The target is single-stranded DNA-binding protein.

Target sequence: MKITITSQHVNEKHWEKQGRSGIIRTQEASAETPKFRQTVRLDLGKEPPYENGVYEYNLEDNVAVNRYGDFELPRKPTLVRVDKPAQGVQQPPKAA

Starting antibody Fv (heavy chain H: and light chain L:, each numbered sequentially): VH: QVQLVQSGAEVKKPGSSVKVSCKASGYSFTEYDIHWVRQAPGQGLEWIGWIDPFYDDFEYNEKFKGKATITADESTNTAYMELSSLRSEDTAVYYCARDSLLYAFAYWGQGTLVTVSS VL: DIQMTQSPSTLSASVGDRVTITCRSSQSYTYSNGYTVLEWYQQKPGKAPKLLIYKVSNLASGVPARFSGSGSGTEFTLTISSLQPDDFATYYCFQEYNKIYTFGQGTKVEVK

The predicted pose of the binder on its target:
Amino acid sequence: MKITITSQHVNEKHWEKQGRSGIIRTQEASAETPKFRQTVRLDLGKEPPYENGVYEYNLEDNVAVNRYGDFELPRKPTLVRVDKPAQGVQQPPKAA
Amino acid sequence: QVQLVQSGAEVKKPGSSVKVSCKASGYSFTEYDIHWVRQAPGQGLEWIGWIDPFYDDFEYNEKFKGKATITADESTNTAYMELSSLRSEDTAVYYCARDSLLYAFAYWGQGTLVTVSS
Amino acid sequence: DIQMTQSPSTLSASVGDRVTITCRSSQSYTYSNGYTVLEWYQQKPGKAPKLLIYKVSNLASGVPARFSGSGSGTEFTLTISSLQPDDFATYYCFQEYNKIYTFGQGTKVEVK
């Protein structure tokens, strides 16, 4: 699946629960397959936004089955940048 | 290999507080929830609550609301549980545990004995 | 909230015995896809619990085949087909529903 990122803007959704608060941070991207092209939100956790560019998202490398029998994707996707020649490195967006 | 290493035993006076740490290693800290479980001397296991280090979401067993505060620090891969207004009945071993895709408590810390005495 | 009650509380047995421990929930709890989160843990003195069985009947990795789980609705069982010396311990059933977690009170299996 092709992921295109064109904005460094970080969307913040504030929440409060039982006297505590936090922020959900997301970055918009375009997800494209032969069947669809749609805006998606990438969860950043506390990390900086992905650089603008074109990435590959391999669904089989990311999908698992949870204890409820549901397909589950990891909270942080593994994106491989594919639009920069000679830089050669896979971005390590995987926080441990 | 996944490890959960807890802070050492504590001896506390009634009315004080204690903060137990649980340092995680061998996995991506924000991908799984951390739970806290207690066991009073000669008693069974009691679930206290969980923390989601990615979203900072949490939940408590109703019995422990107002007694326990569970937090996580992603920068140090450490979960914490603070017990307030300690009483003698809070004397117990406190475990941290990590969930998994398949089951609730895949990995356990070694336990931390908290003793509350005059 | 769901309560879990184990029986017996204490069980005296000899090596080679067939041991059955029962866990009952205060109500049926099943996700809409038919899944029930019920687990069995073994604990020895001074040690953290160890997972034996998950999702009612699935054996955890590295757990001997003499352990088995069964049940549905509100009644679940852990069976040890032929008790070994290493099996003298306390056993807990455990459930999860809607991210709320509950242990049974435990069953101590001790030497007769």

All structures and effects described here are computational predictions, judged at the binding interface rather than measured.

## Round 1: H:F54D

Problem: What does H:F54D do to predicted binding?

Solution: It greatly weakens predicted binding, so the starting design remains the baseline. H:F54, in CDR-H2, rests against target D43, L44, G45, R75 and K76. With aspartate there, the complex cannot be modelled reliably. Despite the positive residues nearby, this site probably needs a broad nonpolar ring, and a new carboxylate may also repel target D43.

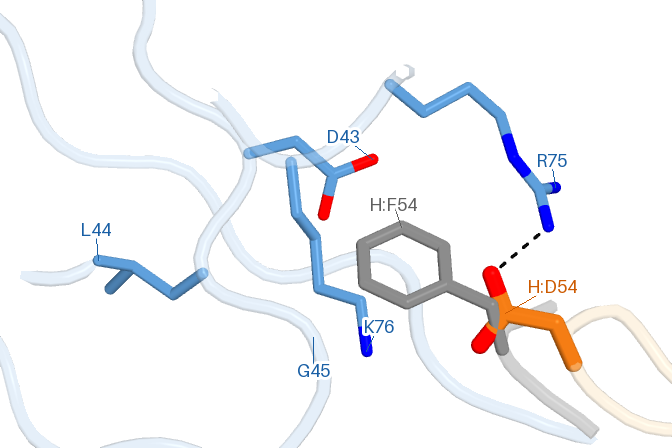
H:F54D with target D43, L44, G45, R75 and K76; in the close-ups, the old side chain is gray, the new one orange and the target's residues blue. Only one of the repeated predictions is pictured each time, with dashes for its possible hydrogen bonds; the text follows the consensus of the predictions, so the two can differ.

## Round 2: H:F58L

Problem: Would H:F58L be expected to hurt how this binder sticks to the target?

Solution: Yes, it is predicted to hurt badly, and the baseline stays. In CDR-H2, H:F58 lies against target W15, K17, Q18 and R20, and its backbone hydrogen-bonds to K17. The leucine variant has no dependable pose. Leucine is still hydrophobic but lacks a flat aromatic face, which plausibly suits the tryptophan and the long basic side chains here.

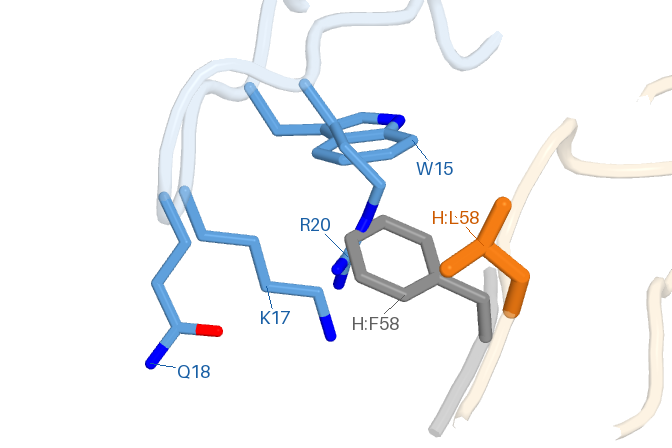
H:F58L with target W15, K17, Q18 and R20.

## Round 3: H:S28L/H:D52W/H:Y103W/H:A104W

Problem: True or false: relative to the baseline, H:S28L/H:D52W/H:Y103W/H:A104W is predicted to favor binding.

Solution: False; it is predicted to disfavor binding strongly, and is dropped. In the baseline, H:D52 in CDR-H2 forms a salt bridge with target R75. H:S28 in CDR-H1 has no consistent contact, while H:Y103 and H:A104 in CDR-H3 only graze target R67. The variant's placement is uncertain. Losing the charge pair or crowding the loops with tryptophans could explain this, but no single substitution can be blamed.

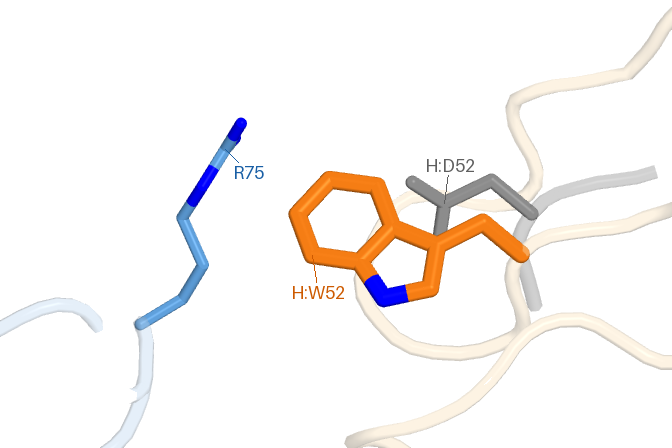
H:D52W with target R75.

## Round 4: H:L101N/L:E96Y

Problem: Up, down or flat: how does H:L101N/L:E96Y affect predicted binding?

Solution: Far down in the prediction, leaving the baseline unchanged. H:L101 in CDR-H3 leans on target N66 and makes a backbone-to-backbone hydrogen bond with R67. L:E96 in CDR-L3 touches and hydrogen-bonds to target Y68. No trustworthy pose emerges for the variant. Asparagine gives up nonpolar surface and tyrosine replaces an acid with a bulky ring; either might unsettle the hold on this target loop.

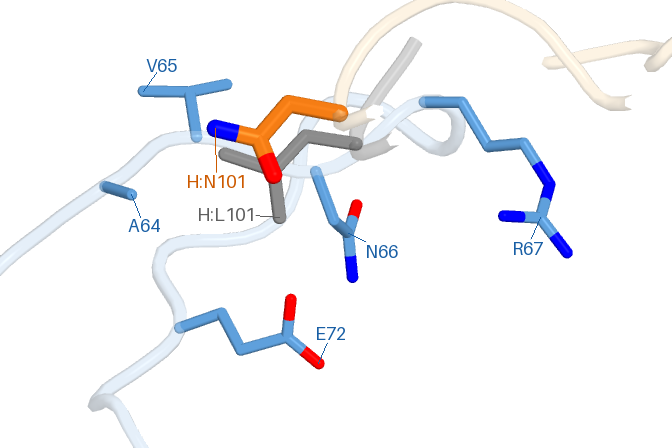
H:L101N with target A64, V65, N66, R67 and E72.

## Round 5: H:Y55M/L:V37Y

Problem: Is H:Y55M/L:V37Y predicted to strengthen or weaken binding?

Solution: It is predicted to weaken binding greatly, and is not kept. H:Y55 in CDR-H2 contacts target I24 and D43, hydrogen-bonding to the latter. L:V37 in CDR-L1 sits against target R67 and Y68. The variant cannot be placed with confidence. Methionine lacks the tyrosine hydroxyl, and a ring may be too large for valine's place, but this pairing cannot separate the effects.

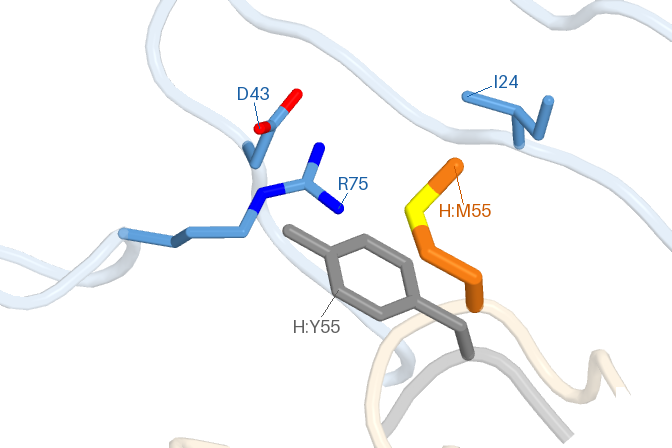
H:Y55M with target I24, D43 and R75.

## Round 6: H:F29I/H:D52E

Problem: What is H:F29I/H:D52E predicted to do to the interaction with the target?

Solution: It loosens the modelled interaction, so the baseline stands. H:E52 keeps the salt bridge to target R75 and also rests against it. Position H:29, in CDR-H1, makes no lasting contact before or after. Its neighbors lose theirs, however: the hydrogen bonds from H:T30 and H:E31 to target R75 disappear, as does the contact between H:E31 and target P74. The longer acid may shift the arginine, or isoleucine may reshape CDR-H1.

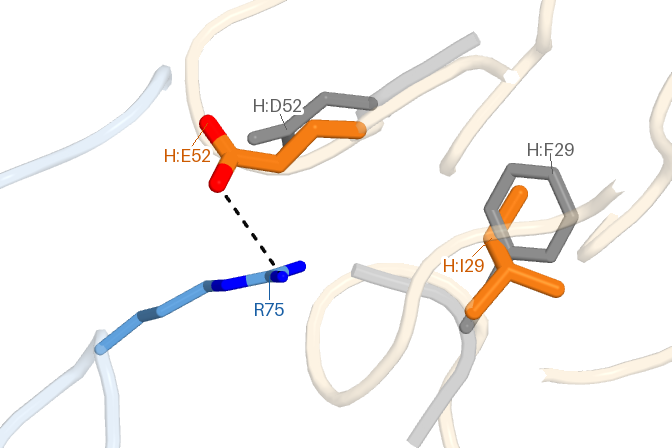
H:D52E and H:F29I with target R75.

## Round 7: H:F58H

Problem: What does H:F58H do to predicted binding?

Solution: It sharply weakens predicted binding and is set aside. Histidine keeps an aromatic ring at the position facing target W15, K17, Q18 and R20, yet gives no reliable pose. It is smaller and more polar than phenylalanine. Together with the leucine result, this suggests the site favors a ring that is both large and nonpolar.

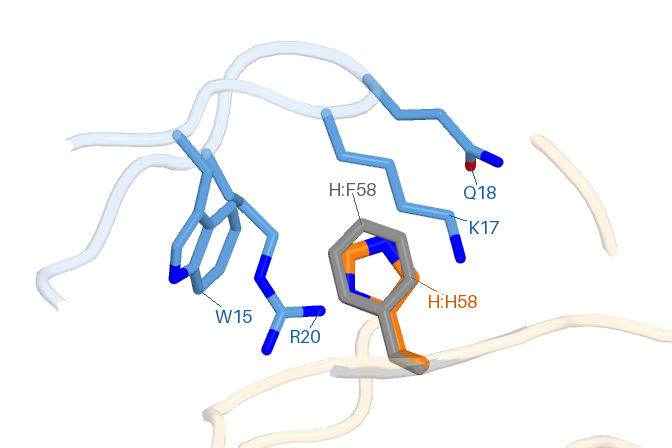
H:F58H laid onto the earlier design's pose, with target W15, K17, Q18 and R20.

## Round 8: H:S28T/H:L101Q

Problem: Would H:S28T/H:L101Q be expected to hurt how this binder sticks to the target?

Solution: Yes, it is predicted to hurt, and the baseline is retained. The variant's pose is uncertain, so its contacts cannot be read. H:S28 has no regular target partner to lose, whereas H:L101 sits against target N66 and bonds to the R67 backbone. A polar amide replacing leucine, as in round 4, is the likelier cause, though neither round tests it alone.

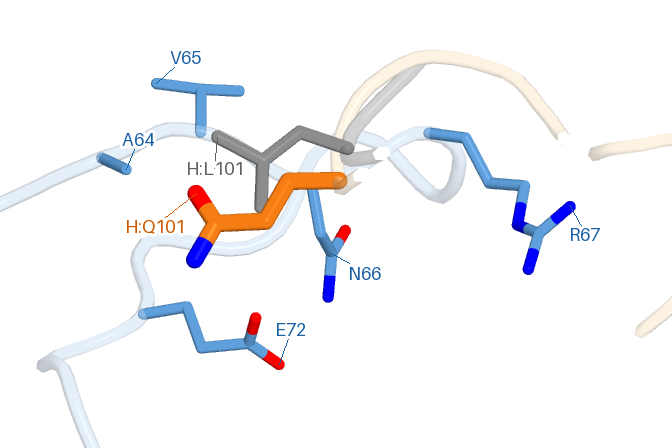
H:L101Q with target A64, V65, N66, R67 and E72.

## Round 9: H:D56N/H:L101Y/L:E96R/L:Y101N

Problem: True or false: relative to the baseline, H:D56N/H:L101Y/L:E96R/L:Y101N is predicted to favor binding.

Solution: False; predicted binding falls steeply, and nothing is carried forward. In the baseline, H:D56 in CDR-H2 touches target W15 and forms a salt bridge with K46. H:L101 and L:E96 hold target N66 to Y68, while L:Y101 in CDR-L3 only brushes R67. The variant yields no credible pose. It neutralizes an acid, enlarges H:101 and puts a positive charge near target R67, any of which could contribute.

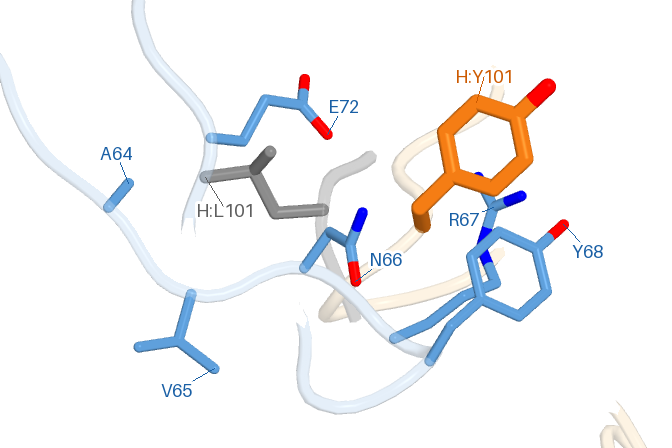
H:L101Y laid onto the earlier design's pose, with target A64, V65, N66, R67, Y68 and E72.

## Round 10: H:D57E

Problem: Up, down or flat: how does H:D57E affect predicted binding?

Solution: Far down in the prediction; the baseline does not change. H:D57 in CDR-H2 forms a salt bridge with target K17. Glutamate keeps the charge and adds just one methylene, yet the complex is no longer modelled with confidence. The extra length may fit this loop poorly, though the contacts do not explain so large a drop.

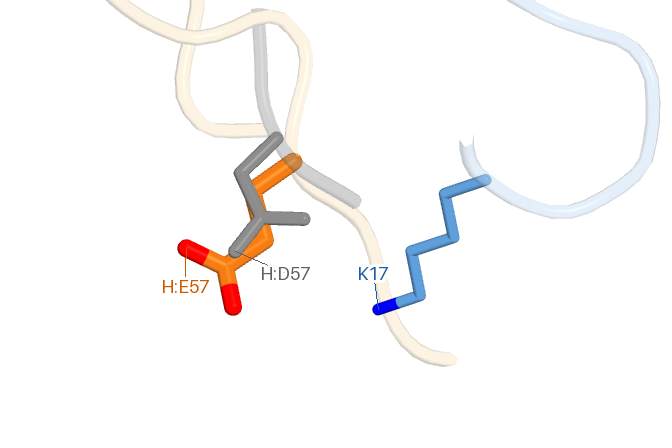
H:D57E with target K17.

## Round 11: H:D33N/H:L101I

Problem: Is H:D33N/H:L101I predicted to strengthen or weaken binding?

Solution: It is predicted to strengthen binding, and becomes the baseline. H:I101 keeps leucine's contact with target N66 and the backbone bond to R67, while also reaching A64, V65 and E72. In CDR-H1, H:N33 trades a salt bridge with target R75 for a hydrogen bond. Elsewhere, H:E59 gains a salt bridge with target K17. Isoleucine's nonpolar, beta-branched shape may suit these target strands better than leucine or the more polar replacements, but the credit belongs to the pair.

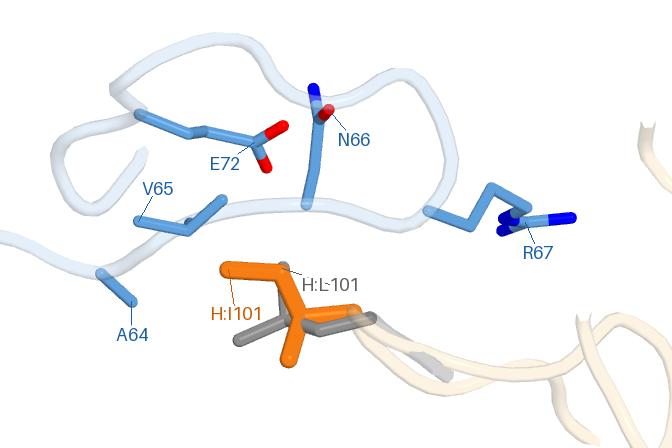
H:L101I with target A64, V65, N66, R67 and E72.

## Round 12: L:Y35W/L:E96M

Problem: What is L:Y35W/L:E96M predicted to do to the interaction with the target?

Solution: It greatly loosens the modelled interaction, so the round 11 baseline stays. L:Y35 in CDR-L1 covers target R67, Y68 and G69, and L:E96 hydrogen-bonds to Y68. The variant has no well-defined pose. Tryptophan may crowd this turn, and methionine cannot replace the carboxylate's hydrogen bonding. Tyrosine, arginine and methionine at L:96 all accompany large predicted losses, which points toward keeping glutamate, although each comes with other substitutions.

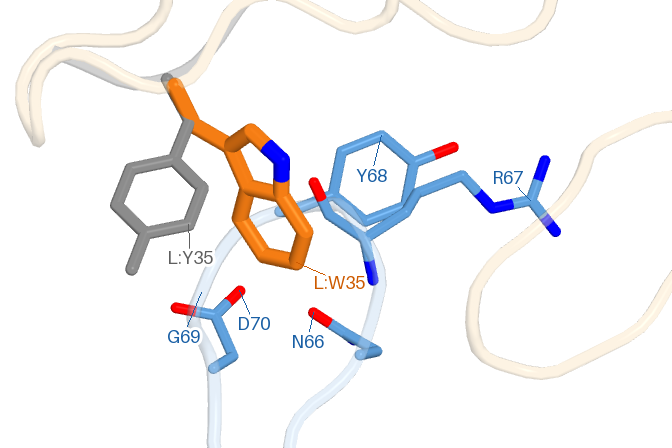
L:Y35W laid onto the earlier design's pose, with target N66, R67, Y68, G69 and D70.

## Round 13: H:D52E/H:D57T

Problem: What does H:D52E/H:D57T do to predicted binding?

Solution: It weakens predicted binding and is not adopted. H:E52 preserves the salt bridge with target R75, while H:T57 gives up the one with K17 and touches W15 instead. H:Y55 picks up contacts with target G45, R75 and the R25 backbone. However, H:T30 and H:E31 lose the same contacts with target P74 and R75 as in round 6. Since both rounds share H:D52E, the longer acid is the likely disturbance: a salt bridge can survive while the network around it unravels.

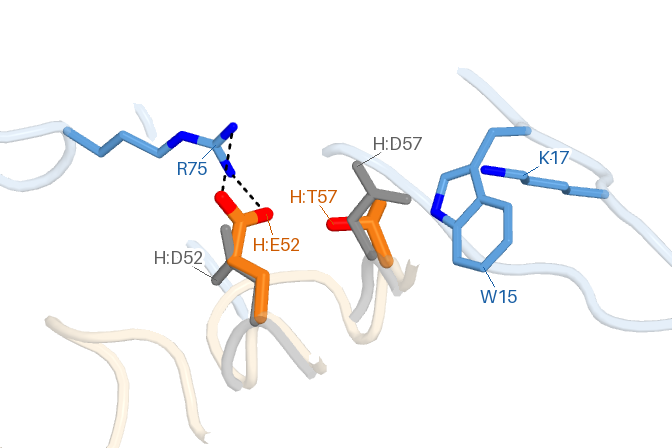
H:D52E and H:D57T with target W15, K17 and R75.

## Round 14: L:Y31R

Problem: Would L:Y31R be expected to hurt how this binder sticks to the target?

Solution: No, it is predicted to help, and becomes the baseline. L:Y31 in CDR-L1 simply rests on target Y68. Arginine keeps that contact, hydrogen-bonds to the Y68 backbone and forms a salt bridge with target D70. L:E96 also gains a salt bridge with target R67. The improvement belongs to this lone substitution, probably because arginine's long chain preserves the packing while its charged tip reaches polar partners.

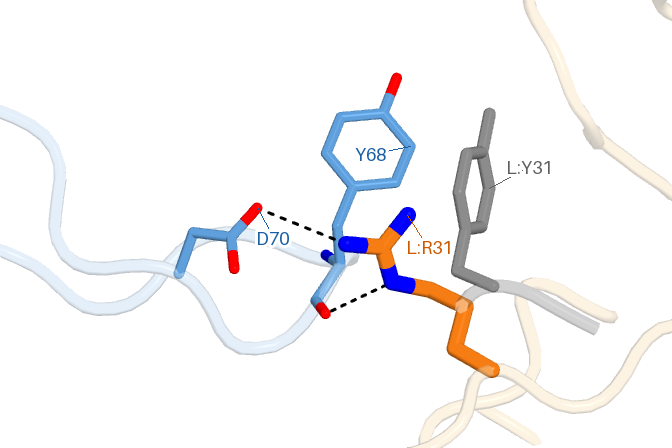
L:Y31R with target Y68 and D70.

## Round 15: H:S28D/H:Y55S/L:L38I/L:I100V

Problem: True or false: relative to the baseline, H:S28D/H:Y55S/L:L38I/L:I100V is predicted to favor binding.

Solution: True; predicted binding improves, and all four substitutions are kept. H:S28 only skims target K76, whereas H:D28 forms a salt bridge with it. H:S55 gives up tyrosine's packing and hydrogen bond with target D43 and just brushes W15, so those contacts appear dispensable here. L:38 in CDR-L1 and L:100 in CDR-L3 have no persistent target contact before or after. The new charge pair is a plausible source of the gain, but is not tested alone.

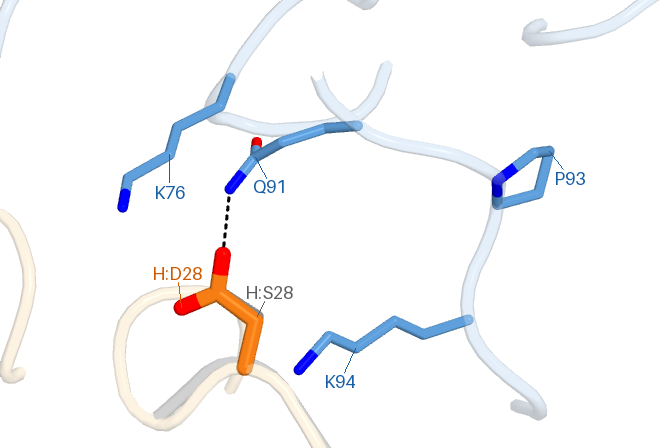
H:S28D with target K76, Q91, P93 and K94.

## The final design

The best design overall comes from round 15 and carries H:S28D/H:D33N/H:Y55S/H:L101I/L:Y31R/L:L38I/L:I100V. It is predicted to bind far better than the start, with a confidently modelled interface.

Final sequence: VH: QVQLVQSGAEVKKPGSSVKVSCKASGYDFTEYNIHWVRQAPGQGLEWIGWIDPFSDDFEYNEKFKGKATITADESTNTAYMELSSLRSEDTAVYYCARDSILYAFAYWGQGTLVTVSS VL: DIQMTQSPSTLSASVGDRVTITCRSSQSYTRSNGYTVIEWYQQKPGKAPKLLIYKVSNLASGVPARFSGSGSGTEFTLTISSLQPDDFATYYCFQEYNKVYTFGQGTKVEVK

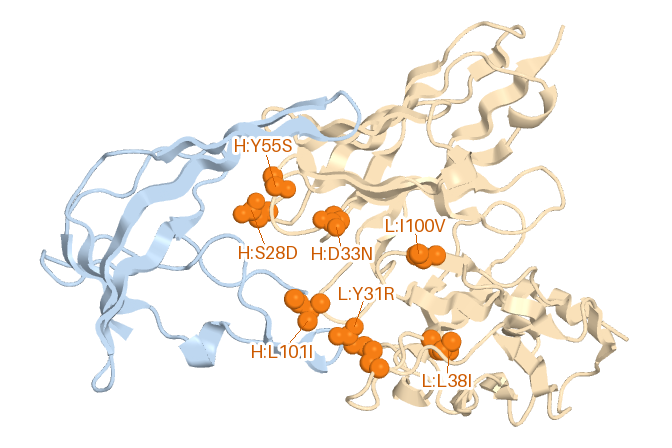
The whole final complex, with the target pale blue, the binder pale orange and the side chains that differ from the start as orange spheres.

## What this target wants

The predictions favor phenylalanine at H:54, against target D43 to G45, R75 and K76, and at H:58, against target W15, K17, Q18 and R20. Around these rings, they favor acids facing the target's basic residues: H:D28 with K76, H:D52 with R75, H:D56 with K46, and H:D57 and H:E59 with K17. Target R75 also takes hydrogen bonds from H:T30, H:E31 and the neutral H:N33, so not every partner needs a charge.

At the target's N66 to D70 turn, the predictions favor a compact, branched hydrophobic residue at H:101 and complementary charges on the light chain: L:R31 for target D70 and L:E96 for target R67 and Y68. L:Y35 and L:V37 supply the surrounding packing.

The clearest changes to avoid are aspartate at H:54, leucine or histidine at H:58, and lengthening the aspartate at H:57 or, probably, H:52. On weaker evidence from combined substitutions, the predictions also disfavor amides or tyrosine at H:101, replacing L:E96, and adding bulk at L:35 or L:37.